Q: What surface of the target, a ribonuclease H from Bacillota, does this 89-residue minibinder cover?

Target: MRGVSIYCDGGVRGNGKENNLGAWAYTVEIDRDLYSNSKVVINTTNNIMEMTACIEALKSLDDYDLQVTIQTDSSYLLQGATNWIINWKKNDWMRGVNKDQPVLNKELWQELDELCSKFAKVEWVKIKGHSGNHGNELVDAMVNKVMDEYLEKEGGLNVN

Starting binder: MIIVVQTFGIVDRDDGEELAVITLRLLSDGSVNFSLKLGERGREEEFRRETRRRAVRRLRRVLRNQPADTARDRRVRRAIEDAIDLLRR

Structure prediction before any mutation:
Amino acid sequence: MRGVSIYCDGGVRGNGKENNLGAWAYTVEIDRDLYSNSKVVINTTNNIMEMTACIEALKSLDDYDLQVTIQTDSSYLLQGATNWIINWKKNDWMRGVNKDQPVLNKELWQELDELCSKFAKVEWVKIKGHSGNHGNELVDAMVNKVMDEYLEKEGGLNVN
Amino acid sequence: MIIVVQTFGIVDRDDGEELAVITLRLLSDGSVNFSLKLGERGREEEFRRETRRRAVRRLRRVLRNQPADTARDRRVRRAIEDAIDLLRR
């Protein structure tokens, strides 16, 4: 079974404000290739960007016989995908004491679950803020780089 | 004003060589700035203030000339297709 390694990350600038600037990034390491993708998203959250990076990475793969290893430093993504999702599915994606409110980001979680189910095996690895993890440092840099590129002025409106 | 920035890349893991890099910057006036680098030691081409239609036409021409023989070839093609899809939204 051929393996693929995914690193994913997301971030937001303008914490808690409307029209904030966010981005997601992923890398896919398969064979001799490192495939990368990053994108700016306006008006979002850290958790949504972390999930979106992972979803987009999985969508980039078209060989479902792969063993996928997903590496993230996001506790939200890891805990949701490996733990909370078990009860969410049992409770028809409802939360709260009375199970009367939908799970936060339910549609993204459903998409992630569906994507993961297509592959032969999906393994989740927690990266704990280690300064030596090159893959995590790379996607973090990509998130910052694409946001920096967004903030650069090009074309018609130049304030410099 | 830039409203979307997205970058696609493919790098050889063994030597760090960029095999393909495509950057799209969608502007608020509906135009696009984009850059494209394909192949080993390929020259980076930049296009500024193009219409989305013209950018799509350029990328479709590039796609027609891309081989599909290896898995790497198909990943390069996928990146070009994703760029086209972004421009057509």

A: It covers an exposed strand edge, a charged turn and a neighboring helix. The binder's first strand pairs with the backbone of target Leu34, Ser36, Ser38 and Val40. At one end, binder Ile2 and Val5 lie against the helix around target Tyr150; at the other, charged side chains meet target Glu29, Asp31, Arg32 and Asp33. All structures and outcomes here are computed, and none is measured.

Q: The starting binder is our working design. What happens with Ile2 to Arg, near its N-terminus, and Arg72 to Lys, in its second helix?

A: Predicted affinity falls sharply. Ile2 rests against target Tyr150 and Glu154, and Arg72 forms a salt bridge with target Asp33. The variant has no reliable placement, so its new contacts are unknown. Lysine keeps the charge, making the lost hydrophobic residue a plausible but unproven cause.

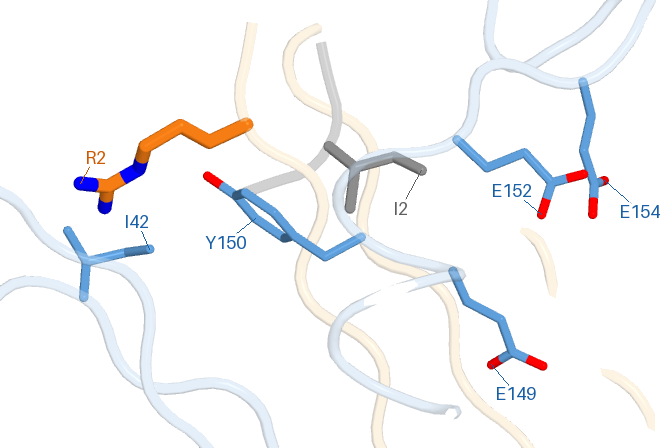
Binder Ile2 to Arg near target Tyr150 and Glu154, with the old side chain gray, the new one orange and target residues blue. Only one of the repeated predictions is pictured each time, with dashes for its possible hydrogen bonds; the text goes by what most predictions agree on, which may be fewer bonds.

Q: And Ile2 to Tyr with Gln6 to Tyr, in the first strand?

A: This is a large predicted loss. Gln6 hydrogen bonds to target Asn37 and lies along Lys39. Either ring might be too bulky, but the variant's position is too uncertain to tell.

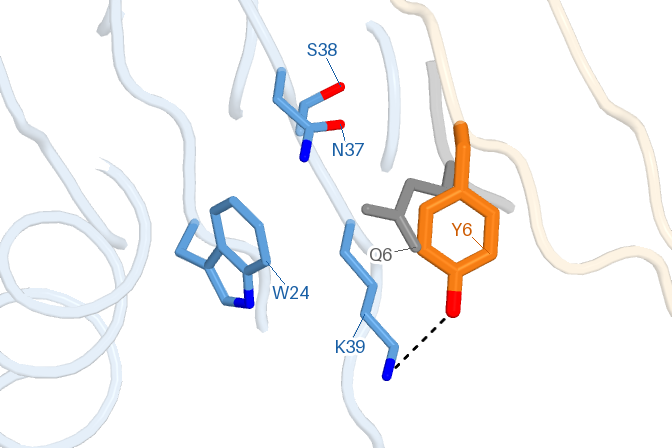
Binder Gln6 to Tyr near target Asn37, Ser38 and Lys39.

Q: What about Val5 to Ile, in that strand, with Arg78 to Ala, in the second helix?

A: Predicted affinity holds about level. Ile5 keeps valine's contacts with target Val146, Glu149 and Tyr150 and also leans against Val40. Ala78 gives up a hydrogen bond to the backbone of target Lys59, which appears dispensable.

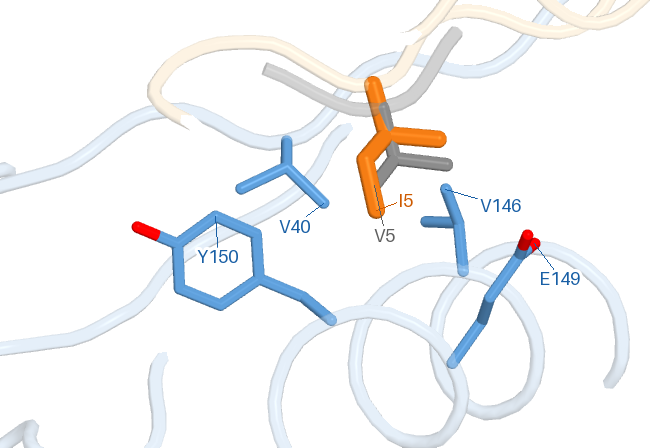
Binder Val5 to Ile among target Val40, Val146, Glu149 and Tyr150.

Q: Suppose Val5 to Ile comes with Leu27 to Arg, in the second strand?

A: The prediction is essentially unchanged. Ile5 again adds side-chain contact with target Val40, to no evident benefit. Neither leucine nor arginine at binder position 27 engages the target consistently.

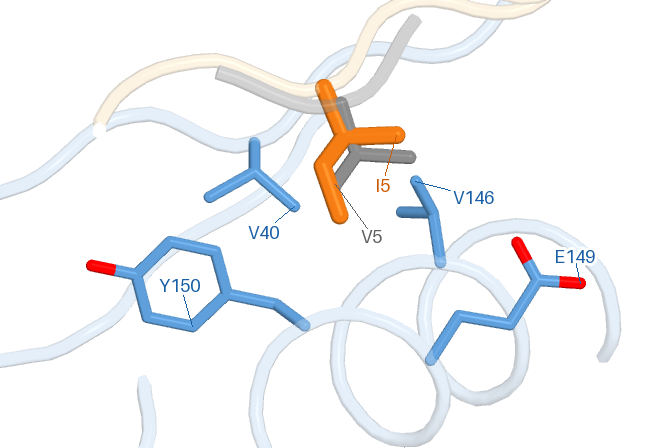
Binder Val5 to Ile beside target Val40 and Tyr150.

Q: How about Ile2 to Asp with Gly9 to Pro, midway along the first strand?

A: The pair is computed to be strongly unfavorable, and the binder's placement becomes uncertain. Gly9 pairs with the backbone of target Ser36, and proline lacks the amide hydrogen that strand pairing uses. Aspartate also puts negative charge near target Glu154. Either could be responsible.

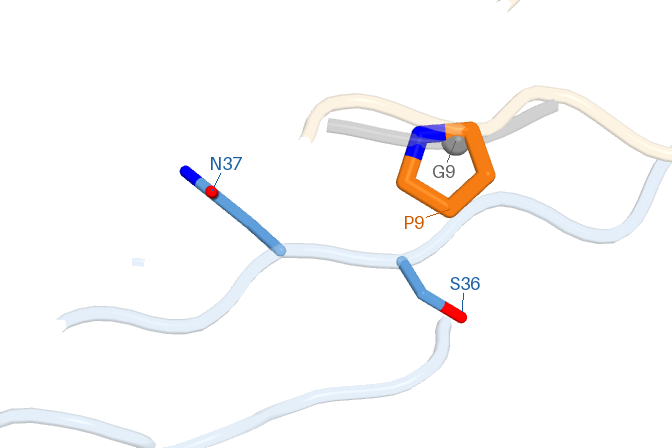
Binder Gly9 to Pro opposite target Ser36 and Asn37.

Q: What do Ile3 to Leu and Val5 to Asp, both in the first strand, do?

A: They make little predicted difference. Ile3 only grazes target Tyr150, and Leu3 makes no lasting contact. Asp5 loses target Val146 and Glu149 but still touches Tyr150 and pairs with Val40, suggesting that the backbone matters more here than the side chain.

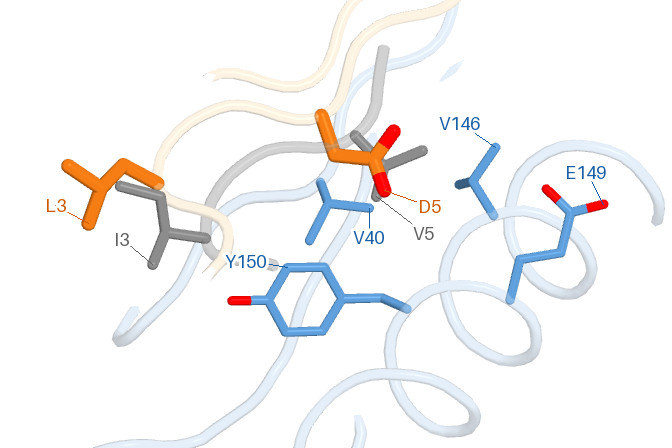
Binder Val5 to Asp and Ile3 to Leu near target Val40, Val146 and Tyr150.

Q: And Gly9 to Ser with Asp14 to Tyr, in the loop after that strand?

A: There is no clear predicted gain or loss. Ser9 keeps the pairing with target Ser36 and hydrogen bonds to it through its side chain. Tyr14 still touches target Arg32 but cannot form aspartate's salt bridge. The replacements may each be neutral, or may offset one another.

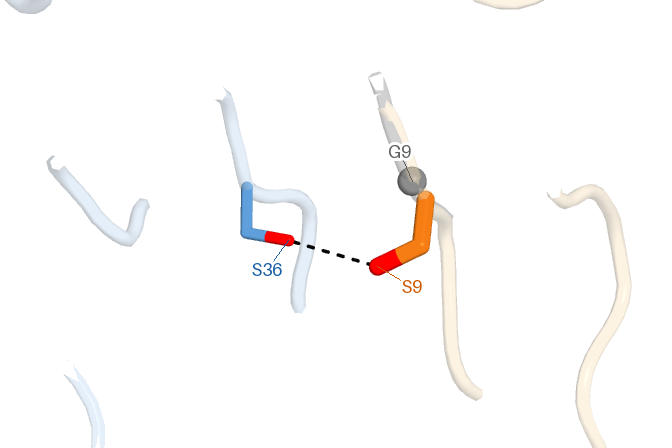
Binder Gly9 to Ser beside target Ser36.

Q: What comes of Val11 to Arg, in the first strand, with Arg25 to Phe, in the second?

A: Predicted affinity rises sharply. Arg11 retains valine's backbone pairing with target Leu34, and its long side chain now lies against Leu34 and Leu138. Where Arg25 merely brushes target Glu149, Phe25 settles against Glu149 and Lys153. Both plausibly bury more nonpolar surface, and phenylalanine also removes a positive charge near Lys153, but their shares cannot be separated. This variant becomes the working design.

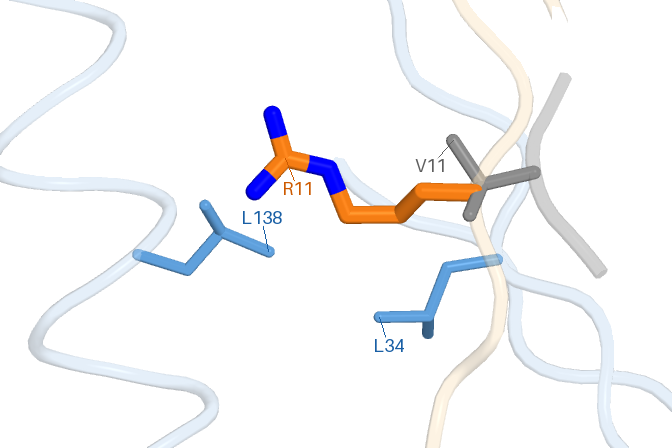
Binder Val11 to Arg beside target Leu34 and Leu138.

Q: From there, what about Val5 to Ile with Ile10 to Val, also in the first strand?

A: Predicted affinity stays about the same. Ile5 reaches target Glu149 while binder Phe25 loses it, and the shorter Val10 only skims target Tyr35, which Ile10 rests against. Neither replacement is kept.

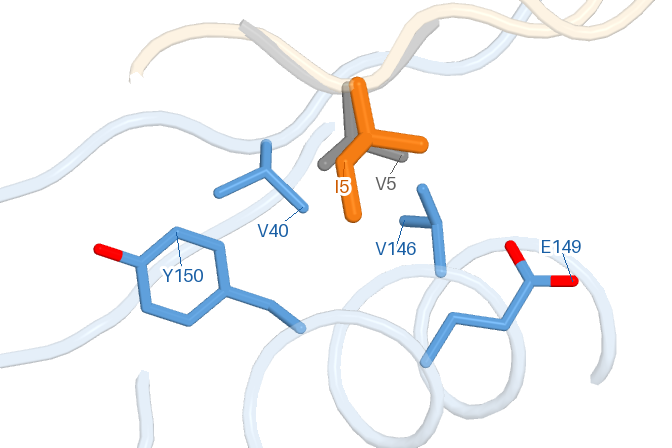
Binder Val5 to Ile near target Val146, Glu149 and Tyr150.

Q: And Gly9 to Lys with Ala79 to Asp, in the second helix?

A: A large predicted loss follows. Lys9 still pairs with target Ser36 but brings its charge close to target Lys145, where repulsion may hurt. Asp79 loses alanine's faint touch on target Tyr35, and contacts of binder Arg72 and Arg75 rearrange, so the helix could also contribute.

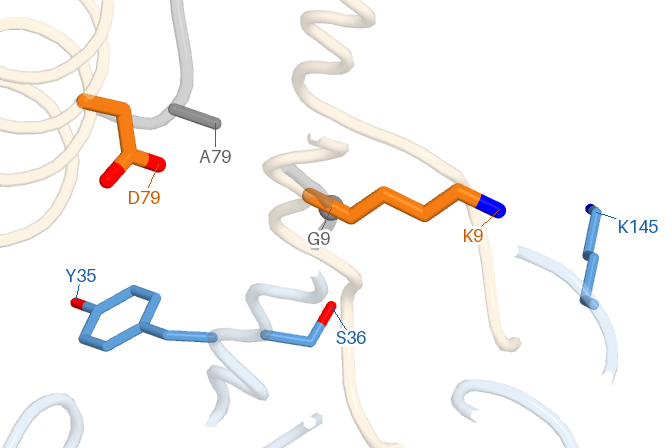
Binder Gly9 to Lys and Ala79 to Asp near target Tyr35, Ser36 and Lys145.

Q: How does Val5 to Ser with Arg11 to Gln fare?

A: The computed effect is about neutral. Ser5 loses target Val146, and Gln11 loses Leu138 while staying against Leu34. Both keep their backbone pairing. Arginine is apparently not essential at position 11, which hints that Phe25 matters to the earlier predicted gain.

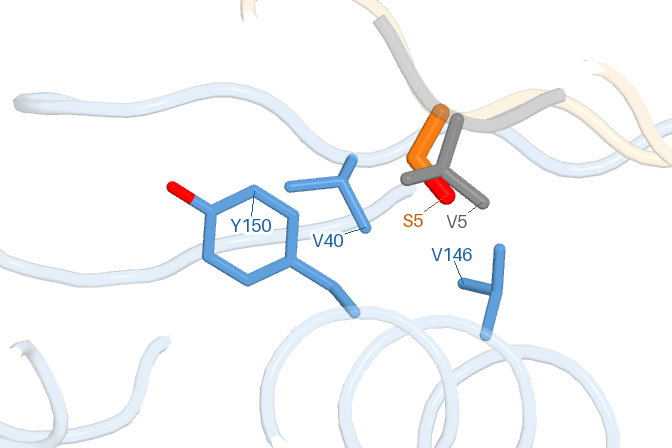
Binder Val5 to Ser near target Val40, Val146 and Tyr150.

Q: What about the neighbors Phe8 to Tyr and Gly9 to Asp?

A: Together they are computed to be highly unfavorable. Tyr8 lies against target Asn37 as phenylalanine does, and Asp9 keeps the bonds to Ser36, so local contacts offer little explanation. Farther away, binder Asp82 loses its hydrogen bond to target Tyr35, and Phe25 loses target Glu149.

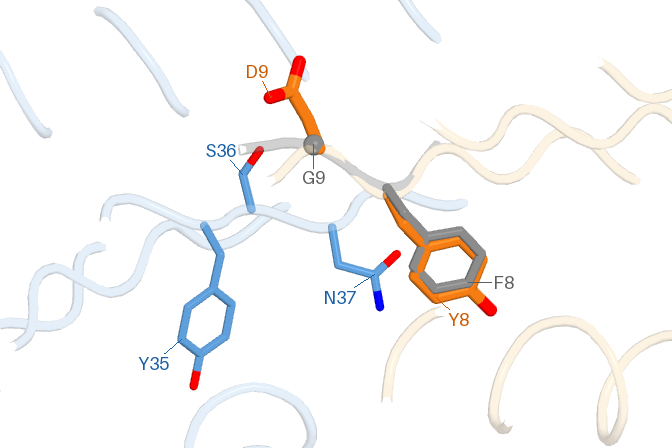
Binder Gly9 to Asp and Phe8 to Tyr opposite target Tyr35, Ser36 and Asn37.

Q: And Gln6 to Glu with Arg11 to His?

A: Predicted affinity hardly moves. Glu6 preserves glutamine's hydrogen bond to target Asn37 and its contact with Lys39. His11 keeps the backbone pairing and touches target Leu138, although its side chain leaves Leu34. Position 11 again seems to manage without arginine.

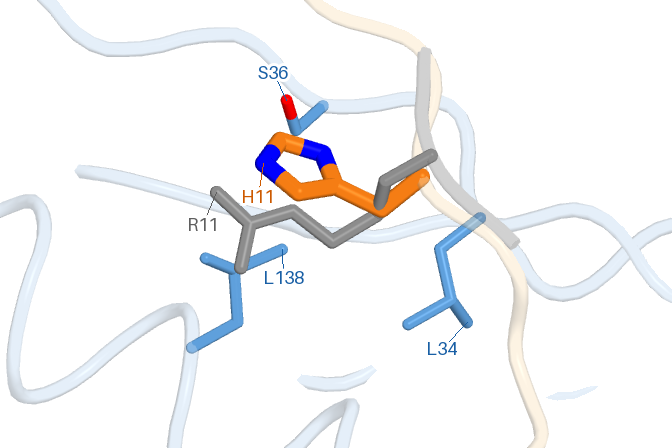
Binder Arg11 to His near target Leu34, Ser36 and Leu138.

Q: What does Gly9 to Tyr with Arg78 to Asn do?

A: Predicted affinity falls steeply, despite new contacts. Tyr9 lies against target Ser36 and Met142 and hydrogen bonds to Lys145, while Asn78 loses arginine's bond to the backbone of target Ser60. Since removing Arg78 is tolerated in an earlier variant, crowding at position 9 is the likelier cause.

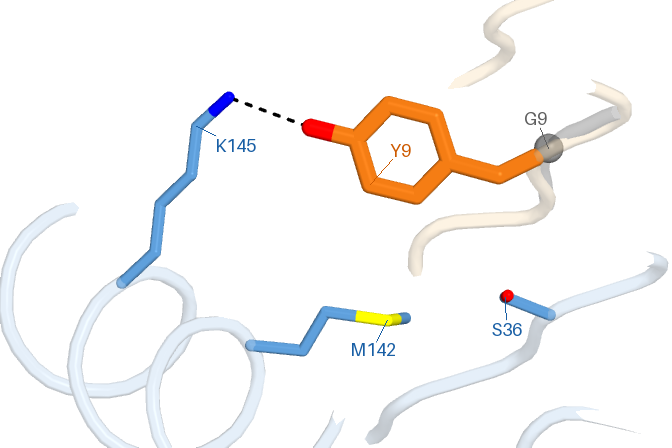
Binder Gly9 to Tyr among target Ser36, Met142 and Lys145.

Q: How about Ile2 to Val with Val5 to Asp?

A: The result is a large predicted loss. Val2 still touches target Tyr150 and Glu154 but loses Lys153, Asp5 loses Val146, and binder Phe25 loses target Glu149. Asp5 is tolerated in the starting binder alongside Leu3, so the trouble may be the shorter residue 2, or weakening several helix contacts at once.

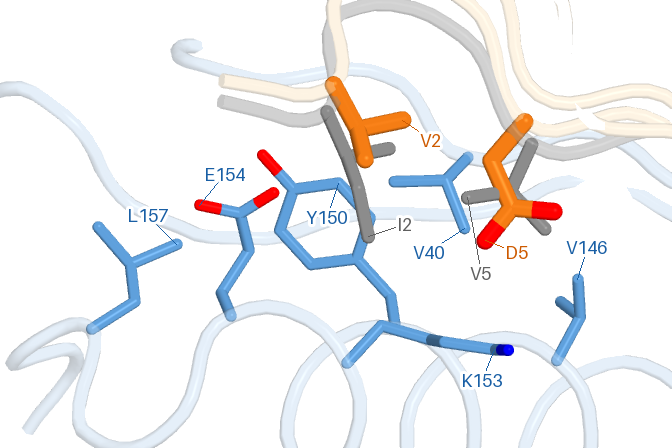
Binder Val5 to Asp and Ile2 to Val near target Val146, Tyr150, Lys153 and Glu154.

Q: And Thr23 to Leu, in the second strand, with Asp82 to Leu, in the second helix?

A: This variant is computed to be very unfavorable. Residue 23 only brushes target Glu149 in either form. Leu82 touches target Tyr35 but cannot make aspartate's hydrogen bond, which may matter. Binder Ile2 and Phe25 also lose some contact with the target helix.

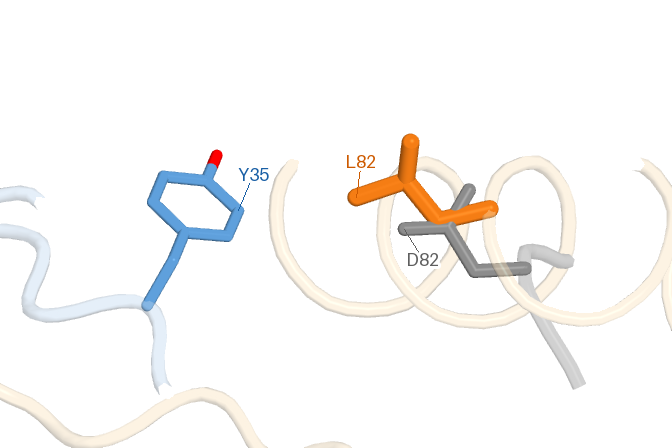
Binder Asp82 to Leu beside target Tyr35.

Q: What about Phe8 to Leu with Arg48 to Leu, in the fourth strand?

A: Predicted affinity falls a long way. Leu8 still meets target Asn37, and Leu48 removes a positive charge near target Lys153, which might seem helpful. Yet the binder shifts, and Ile2 loses target Tyr150 and Glu154. One of the original side chains may help hold the binder in position.

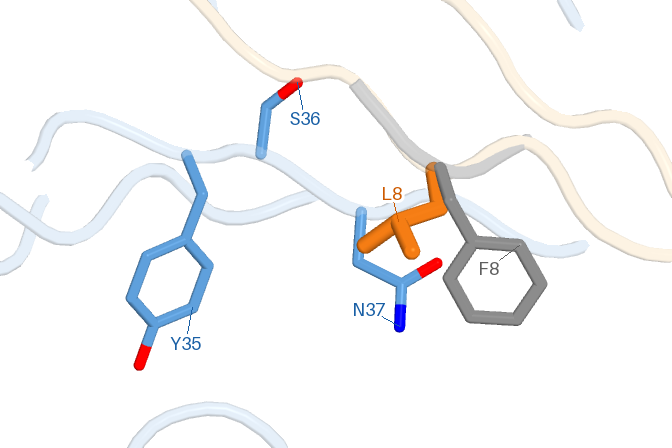
Binder Phe8 to Leu opposite target Tyr35, Ser36 and Asn37.

Q: And Gly9 to Ser with Ile10 to Val?

A: This is a predicted gain, and both replacements join the working design. Ser9 keeps glycine's backbone pairing with target Ser36, and Val10 rests against Tyr35 as isoleucine does, so the contacts do not explain it. Serine and valine suit strands better than glycine and about as well as isoleucine, respectively, which may steady this segment. Each is neutral with a different partner, so neither earns the credit alone.

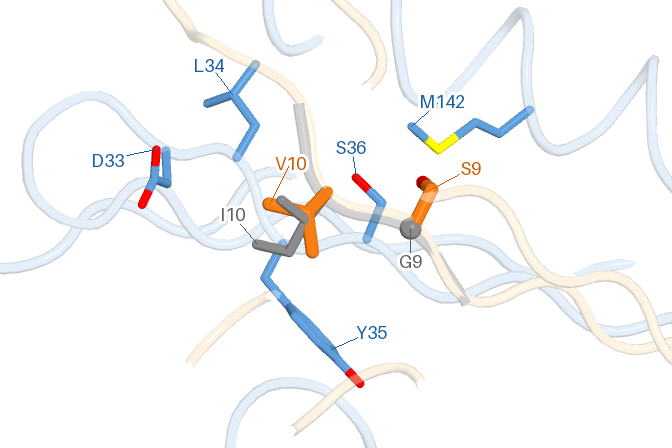
Binder Gly9 to Ser and Ile10 to Val near target Leu34, Tyr35, Ser36 and Met142.

Q: Which design is best overall?

A: The one carrying Gly9 to Ser, Ile10 to Val, Val11 to Arg and Arg25 to Phe. Its predicted affinity is far above that of the start, and its interface is modelled with confidence.

Final binder: MIIVVQTFSVRDRDDGEELAVITLFLLSDGSVNFSLKLGERGREEEFRRETRRRAVRRLRRVLRNQPADTARDRRVRRAIEDAIDLLRR

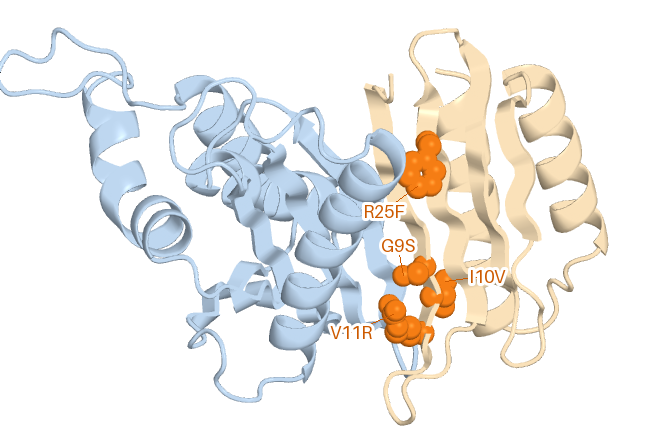
The final complex, with the target pale blue, the binder pale orange and side chains that differ from the start as orange spheres.

Q: What does this target want from a binder?

A: The predictions favor an unbroken strand whose positions 5, 7, 9 and 11 pair with target Val40, Ser38, Ser36 and Leu34. Position 9 suits a small residue, serine or glycine. Position 11 accepts arginine, glutamine or histidine, reaching toward target Leu34 or Leu138, and position 5 is fairly permissive. Binder Gln6 or Glu6 hydrogen bonds to target Asn37, with Phe8 alongside.

Against the target helix, the predictions favor hydrophobic side chains: Ile2 at target Tyr150, and Phe25 at target Glu149 and Lys153. Target Tyr35 is met by binder Val10 and a hydrogen bond from Asp82. At the charged turn, the best design matches binder Asp12 and Asp14 to target Arg32, Arg13 to Glu29, and Arg72 and Arg75 to Asp33, though these bridges are not individually shown to be necessary.

The predictions argue against proline, charge or bulk at position 9, and against replacing Ile2, Phe8 or Asp82. Each warning rests on paired replacements, so those repeated across several variants, at positions 2 and 9, are the best supported.